Editing a minibinder for PncC, one variant at a time

Target, nicotinamide-nucleotide amidohydrolase PncC from Planctomycetota: MIPLAQRVADRLTEQQTKIVFAESCTAGLVAATLASIPGISRWLCGSVVTYRESMKRVWLGVDEADLLRFTAVSPPVTEQMAAGVLGKTGDADLAAAITGHLGPDAPPELDGIVFVSIARRRSDGSLEIETSRHQLKTATRTDRQREAVDCLLADLLKRL
Starting binder, an 86-residue minibinder: SDLFRPGTETVLLSASPKFYSYRAAGSDTWTARVGPTFDQFYDAARAFLDELAASPPPPGLPRSRRELVRENRARLERLRREHDAQ

Modelled complex:
């Protein structure tokens, strides 16, 4: 019965892992969900909300050509968001990023699609990133936003 | 571009940021390696492409595997030339 956010917080505590986020469609809700947990301030570095496409480039260094070619809701863009926020956050060990189409007016092939990228540092200074695709199962924009947060938290739990 | 087509492999190379990204045929998961220096990116990407070339191709896709490796080796060398010209 332990909520996903509490389970993630427990794993961060166990592993002494500091985490930073790059959020698009969730608009800060990932960080807000974790922030409700007492003691999280030791592990939660922050979140960068790149809601507009241009902020992905300006704040996190996402490649403009990749934004044009793949659009914002895509593995390469989400990977670059995670890399960018981790690169800007020297104290963080881990980063997670999320993009997605919550609808209602998404292109049919992208409707309810979410990408979650999790980046960590390697000993040689490079970053290793895994990105997963999820199809959201709920229908309303509000329910989908919560479901997207849960997808990210569940992916984190698998990797912690 | 077909980011969702499960029957194909995908490789992406970029010099800004310095990374490569890979998805196996039929997978919903991409793996990527980023920087920190161009030389480390280049060496990692080259080693990855060599490993991919030596591995068995996905069933029914041996030509696609050979073309993927060839295209990305050429792209990697172009990225190196562009880097060295700075």
């Amino acid at each position: 019965m332990i909520p996903l956010a509490q389970r993630v917080a427990d794993r961060l505590t166990e592993q002494q892992t500091k985490i930073v986020f790059a959020e698009s469609c969730t608009a800060g809700l990932v960080a807000a969900t974790l922030a409700s947990i007492p003691g999280i301030s030791r592990w939660l570095c922050g979140s960068v909300v790149t809601y507009r496409e241009s902020m992905k480039r300006v704040w996190l260094g996402v490649d403009e050509a990749d934004l044009l070619r793949f659009t914002a809701v895509s593995p390469p863009v989400t990977e670059q968001m995670a890399a960018g926020v981790l690169g800007k956050t020297g104290d963080a060990d881990l980063a997670a990023a999320i993009t997605g189409h919550l609808g209602p007016d998404a292109p049919p092939e992208l409707d309810g699609i979410v990408f979650v990228s999790i980046a960590r540092r390697r000993s040689d200074g490079s970053l290793e990133i895994e990105t997963s695709r999820h199809q959201l199962k709920t229908a309303t924009r509000t329910d989908r936003q919560r479901e997207a947060v849960d997808c990210l938290l569940a992916d984190l739990l698998k990797r912690l | 571009s077909d980011l969702f087509r499960p029957g194909t492999e995908t490789v992406l190379l970029s010099a800004s940021p310095k990374f490569y990204s890979y998805r196996a045929a039929g997978s919903d998961t991409w793996t990527a390696r980023v920087g920190p220096t161009f030389d480390q990116f280049y060496d990692a990407a080259r080693a990855f492409l060599d490993e991919l070339a030596a591995s068995p191709p996905p069933p029914g896709l041996p030509r696609s595997r050979r073309e993927l490796v060839r295209e990305n080796r050429a792209r990697l060398e172009r990225l190196r030339r562009e880097h060295d010209a700075q």

All structures and binding effects described here are computed estimates, and none has been tested in the laboratory.

What happens with histidine in place of Arg33? This residue sits in the binder's third strand, packed on the target's Arg122 despite their like charges.

Result: The change is predicted to be neutral, so the starting design stays the current lead. His33 gives up the Arg122 contact and only grazes the target's Ser126 and Leu127. Losing a contact between like charges may cost little, which would fit the even outcome.

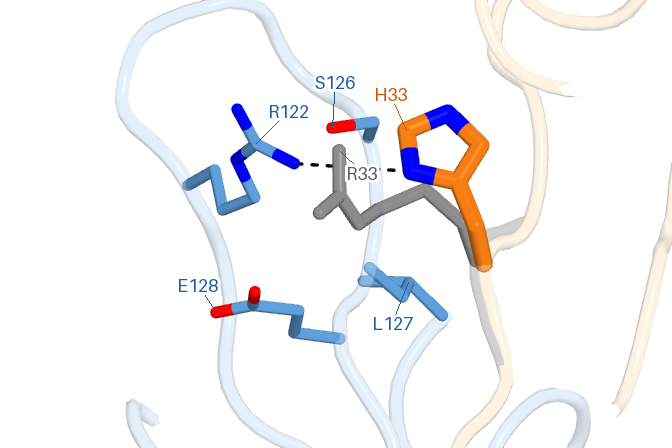
Histidine in place of Arg33, with the old side chain in gray, the new one in orange and the target's Arg122, Ser126, Leu127 and Glu128 in blue. Throughout, dashed lines are the polar contacts of just the one model drawn; some don't hold up in repeat predictions, and the text doesn't count them.

Can the same strand take leucine in place of Thr29 together with lysine in place of Ala32?

Result: The pair is predicted to weaken binding greatly, and the lead is unchanged. Originally Thr29 lightly touches the target's Thr131 and Ser132, while Ala32 pairs backbone to backbone with Ile129. With both changes, the model no longer places the binder dependably. Lysine's bulk at position 32 is a possible cause, but the two changes are not separated.

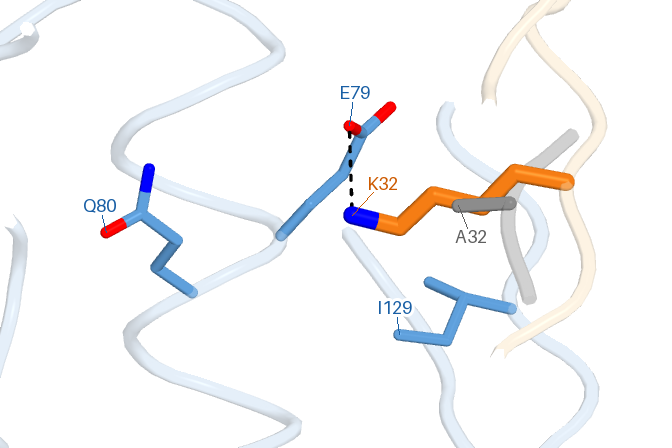
Lysine in place of Ala32, near the target's Glu79, Gln80 and Ile129.

Would tyrosine in place of Leu3, in the opening loop, work alongside methionine in place of Ala32?

Result: This variant strongly underperforms in silico, and the lead stays put. Tyr3 trades Leu3's contact with the target's Phe70 for one with Pro76, keeping Pro75. Met32 retains the backbone pairing with Ile129 and adds side-chain contact with Glu79 and Ile129. More contact does not mean a better prediction here; the larger side chain may crowd the strand, though Tyr3 could share the blame.

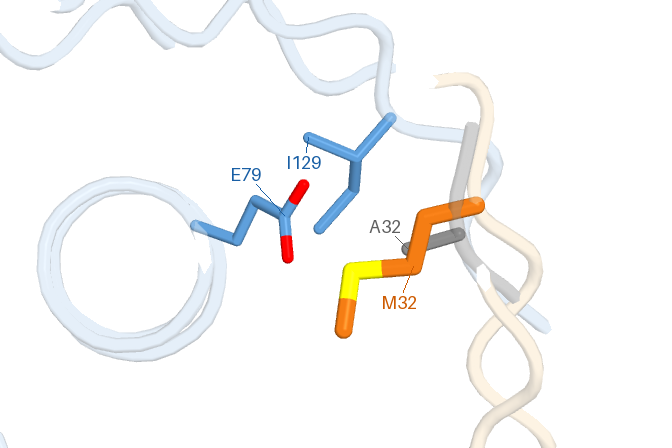
Methionine in place of Ala32, beside the target's Glu79 and Ile129.

How much does the loop residue Phe4 matter, if proline takes its place?

Result: The change is computed to be neutral, and the lead does not move. Phe4 rests on the target's Leu110 and Phe115, whereas Pro4 makes no lasting contact. Meanwhile the binder's Asp2 gains a salt bridge and a backbone pairing with the target's Arg69. That new attraction between opposite charges may offset the lost aromatic contact.

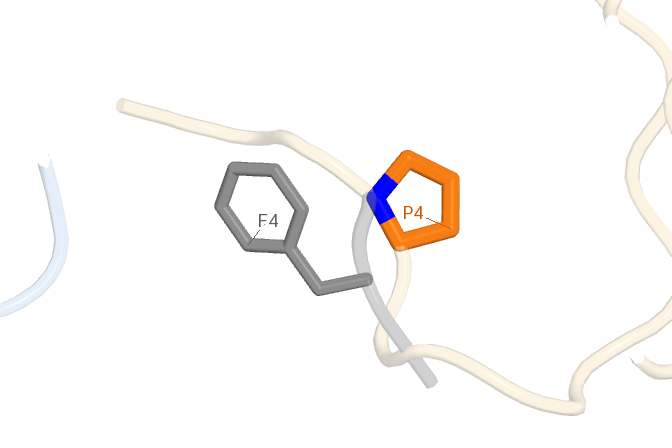
Proline in place of Phe4, with the old binder laid onto the new pose; no target residue is close enough to be drawn.

What if the third strand receives glutamate in place of Arg33 and arginine in place of Val34?

Result: Binding is predicted to diminish sharply, and the lead holds. Val34 had packed on the target's Ala83 and Ile129 and paired its backbone with Leu127; none of this survives in a reliable pose. Putting a charged side chain where a nonpolar one met Ala83 and Ile129 is a plausible problem, but the contribution of Glu33 cannot be told apart.

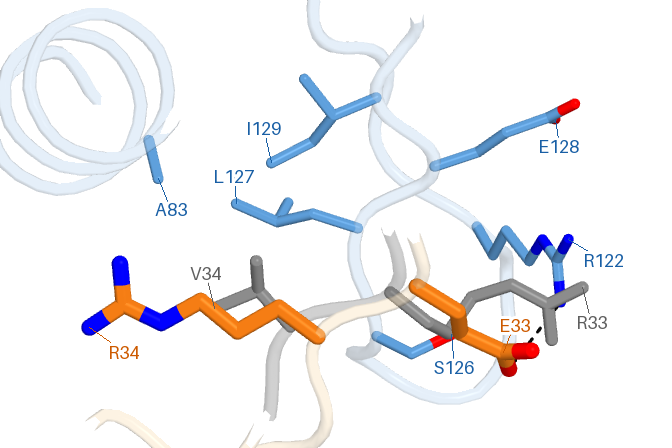
Glutamate in place of Arg33 and arginine in place of Val34, near the target's Ala83, Arg122, Ser126, Leu127, Glu128 and Ile129.

Does methionine in place of Ala32 do any better when paired with tyrosine in place of Thr31?

Result: The pair is computed to be unfavorable, and the lead is kept. Thr31 only brushes the target's Ile129 and Glu130, while Tyr31 packs on Glu128 and Glu130. Met32 again gains contact with Glu79 and Ile129, but the binder's Val34 loses Ala83. Added bulk may disturb neighboring contacts, although the model does not show which change is responsible.

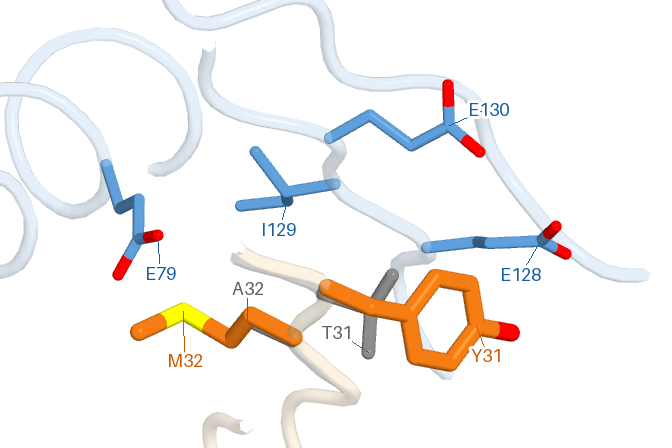
Tyrosine in place of Thr31 and methionine in place of Ala32, near the target's Glu79, Glu128, Ile129 and Glu130.

Position 33 accepts histidine, so will it accept proline in place of Arg33?

Result: This change is predicted to be strongly deleterious, leaving the lead as it was. The contact with the target's Arg122 goes, along with any trustworthy placement of the binder. Proline is rigid and has no backbone N-H, so it probably upsets the strand itself.

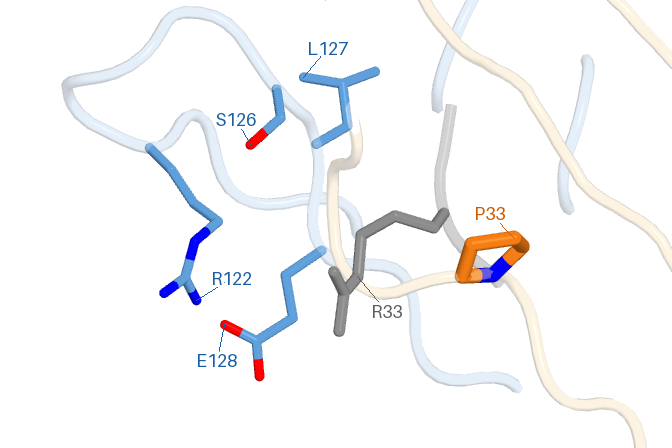
Proline in place of Arg33, near the target's Arg122, Ser126, Leu127 and Glu128.

What does arginine in place of Trp30 do? The tryptophan lies in the third strand against the target's Pro75, Phe115, Thr131 and Arg133, and also pairs its backbone with Thr131.

Result: Binding is predicted to weaken by a large margin, and the lead stands. The model finds no dependable position for the altered binder. Arginine cannot replace tryptophan's broad aromatic surface, and its positive charge would sit near the target's Arg133, so either may contribute.

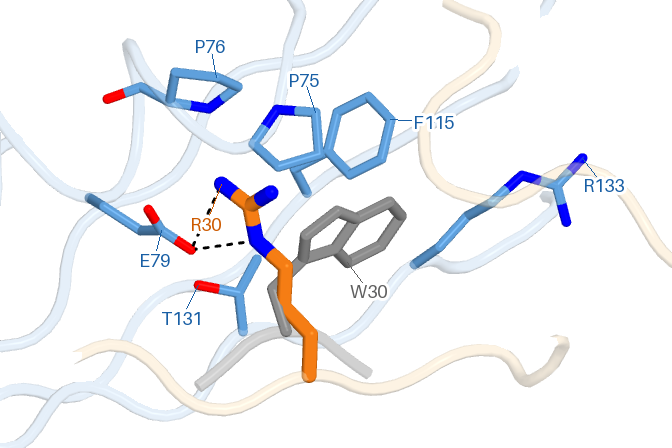
Arginine in place of Trp30, near the target's Pro75, Pro76, Glu79, Phe115, Thr131 and Arg133.

Could leucine in place of Ala32 make room for arginine in place of Val34?

Result: The combination falls far behind the current lead in silico, which remains in place. The original residues pair their backbones with the target's Ile129 and Leu127, and Val34 also packs on Ala83 and Ile129. None of these contacts is reliably retained. A charged residue in Val34's nonpolar setting is again a reasonable suspect, with Leu32 a possible accomplice.

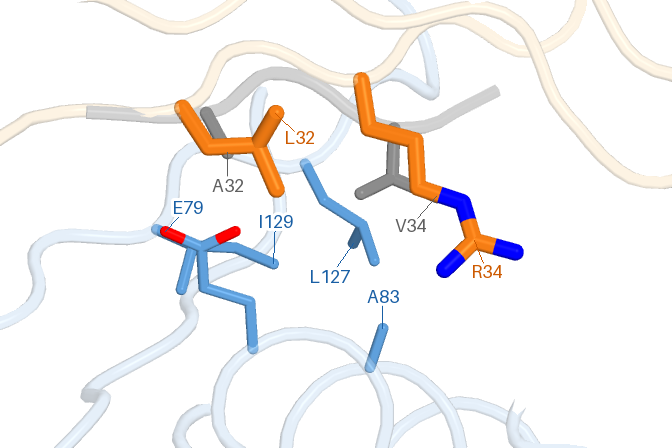
Leucine in place of Ala32 and arginine in place of Val34, near the target's Glu79, Ala83, Leu127 and Ile129.

Might a negative charge suit the neighborhood of Arg122, using aspartate in place of Arg33 along with aspartate in place of Ser1?

Result: The pair is computed to be highly unfavorable, so the lead carries on. Ser1 had merely skimmed the target's Arg69 and Phe70, and Arg33 had packed on Arg122. Neither replacement settles into a credible pose. Opposite charge to Arg122 is evidently not enough; the target's nearby Asp124 and Glu128 may repel an acid at position 33.

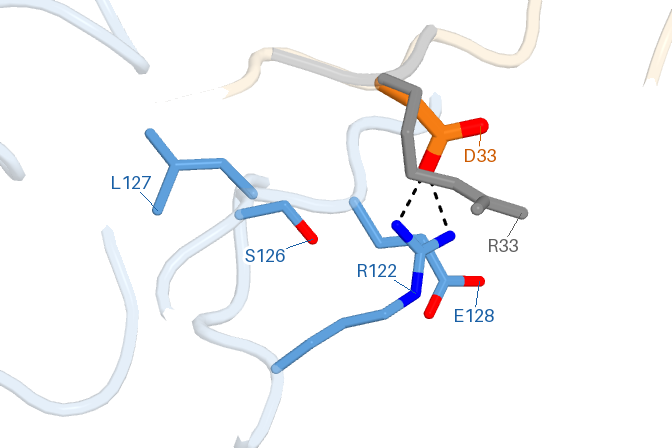
Aspartate in place of Arg33, near the target's Arg122, Ser126, Leu127 and Glu128.

What about glutamine in place of Phe4 in the loop, together with phenylalanine in place of Leu12 in the first strand?

Result: The pair is predicted to strengthen binding and becomes the current lead. Gln4 still packs on the target's Leu110 and Phe115, adds Ser74, and hydrogen-bonds through its side chain to the backbones of Phe70 and Val73. Its own backbone bonds to Arg133. Phe12 keeps Leu12's contacts with Phe70 and Pro76 and reaches Asp66. A polar side chain that can satisfy exposed backbone groups may help, but the gain belongs to the pair.

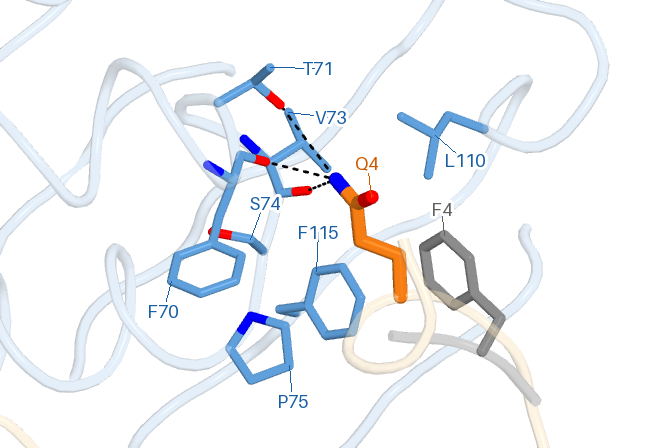
Glutamine in place of Phe4, near the target's Phe70, Thr71, Val73, Ser74, Pro75, Leu110 and Phe115.

With those two changes carried forward, can the third strand take isoleucine in place of Thr29 and leucine in place of Ala32?

Result: This variant is predicted to be severely deleterious, and the lead is retained. Ile29 touches the target's Thr131 and Ser132 as lightly as Thr29 did. Leu32 keeps the backbone pairing with Ile129 and adds packing on Glu79 and Ile129, while the binder's Val34 loses its packing on Ile129. Extra size at position 32 may be displacing its neighbor, though Ile29 is not ruled out.

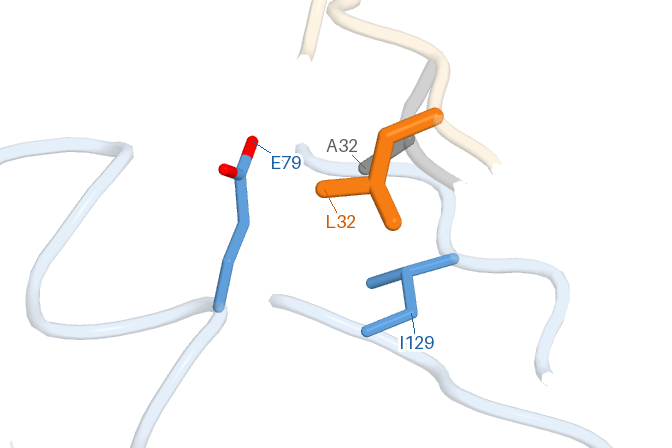
Leucine in place of Ala32, beside the target's Glu79 and Ile129.

How does phenylalanine in place of Gly35, at the end of the third strand, compare?

Result: It outperforms the lead in silico and takes over that role. Gly35 barely meets the target's Ser126, while Phe35 packs on it. The binder's Arg33 also gains a salt bridge with Asp124, a hydrogen bond to Ser126 and packing on Glu128. Phenylalanine supplies a side chain where glycine has none, which may account for the firmer contact.

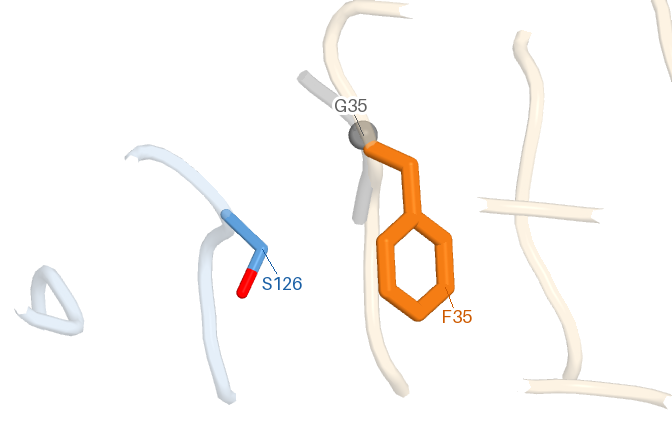
Phenylalanine in place of Gly35, packed near the target's Ser126.

Can position 4 be shortened, with asparagine in place of Gln4 and alanine in place of Thr29?

Result: The pair is predicted to be neutral, and the lead is not replaced. Gln4 had packed on the target's Leu110 and bonded through its backbone to Arg133; Asn4 packs on Ser74 instead. Ala29 still lightly touches Thr131 but leaves Ser132. The contacts offer no clear reason for the level outcome.

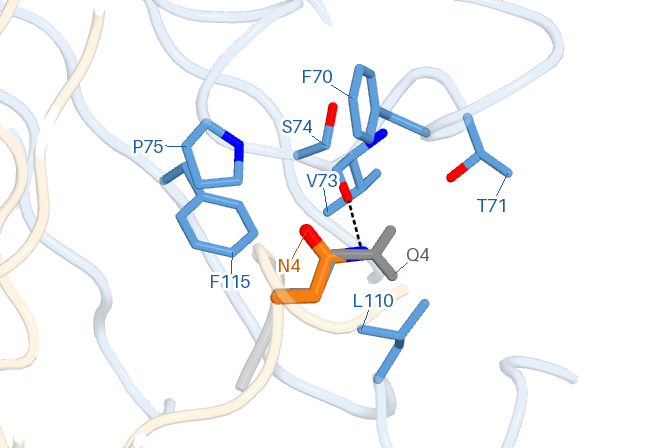
Asparagine in place of Gln4, near the target's Phe70, Thr71, Val73, Ser74, Pro75, Leu110 and Phe115.

Does arginine in place of Trp30 fare differently in the improved lead?

Result: It is still computed to be unfavorable, and the lead is unchanged. This time the pose holds: Arg30 keeps the contact with the target's Pro75 and the backbone pairing with Thr131, and forms a salt bridge with Glu79. It loses tryptophan's packing on Phe115, Thr131 and Arg133. The new charge pair probably does not repay the lost aromatic surface.

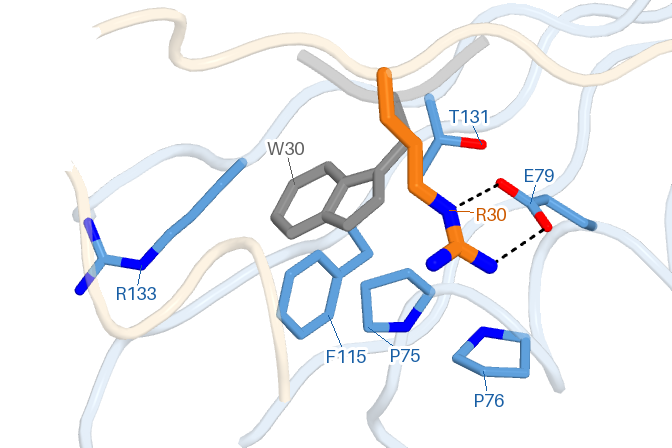
Arginine in place of Trp30 in the later lead, near the target's Pro75, Pro76, Glu79, Phe115, Thr131 and Arg133.

Finally, what follows from arginine in place of Phe19 and leucine in place of Ser21, both in the second strand?

Result: Together they are predicted to boost binding, and this variant becomes the lead. Phe19 had only lightly touched the target's Glu79 and Gln80; Arg19 forms salt bridges with Asp66 and Glu79. Ser21's hydrogen bond to Glu79 disappears, and Leu21 just grazes Pro76. Arginine's positive charge suits this acidic pair, a likely source of the gain, though Leu21 is not tested alone.

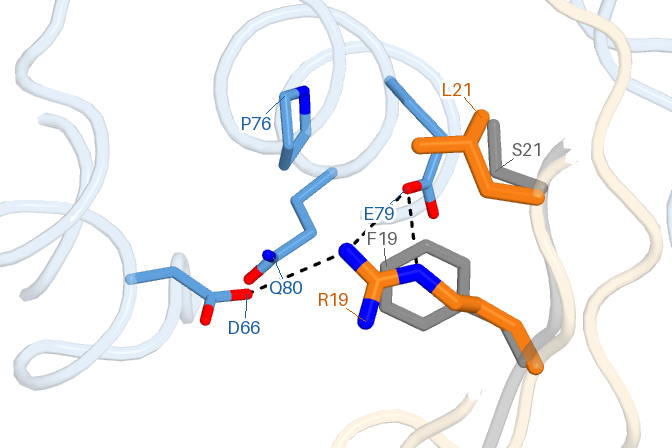
Arginine in place of Phe19 and leucine in place of Ser21, near the target's Asp66, Pro76, Glu79 and Gln80.

The best design overall is this last lead, predicted to be far better than the start. It carries Gln4, Phe12, Arg19, Leu21 and Phe35.

Final binder: SDLQRPGTETVFLSASPKRYLYRAAGSDTWTARVFPTFDQFYDAARAFLDELAASPPPPGLPRSRRELVRENRARLERLRREHDAQ

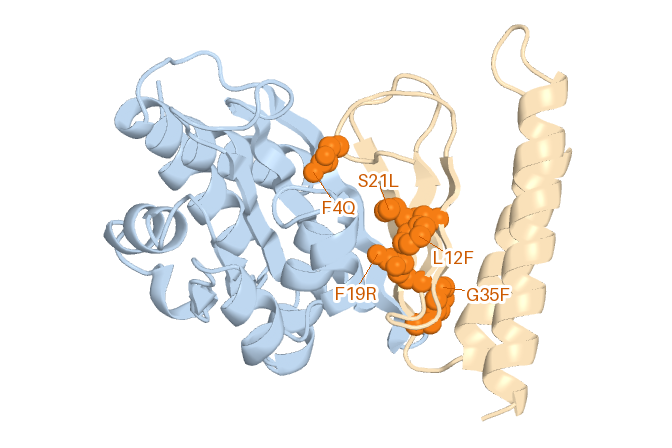
The whole final complex, with the target in pale blue, the binder in pale orange and the side chains that differ from the start as orange spheres.

What does this target want from a binder? The predictions favor a third strand that pairs its backbone with the target's Leu127, Ile129 and Thr131. Within it, position 30 needs a broad aromatic side chain: arginine loses out in both settings. Position 32 seems to want something small, since lysine, methionine and leucine all accompany losses, though never as lone changes. Position 34 appears to suit a compact nonpolar residue; arginine there fails, but only in pairs.

At position 33, arginine works beside Asp124 and Glu128, and histidine is tolerated. Proline is best avoided, and acids look poor, with the caution that each was tested alongside another change. At position 35, phenylalanine is favored over glycine.

Around these, the predictions favor nonpolar side chains at positions 3 and 12 against Phe70, and a positive charge at position 19 facing Asp66 and Glu79. Position 4 is forgiving: glutamine appears in the best design, but other residues there come out even. Above all, extra contact is no guarantee of a better prediction, as the larger residues at position 32 show.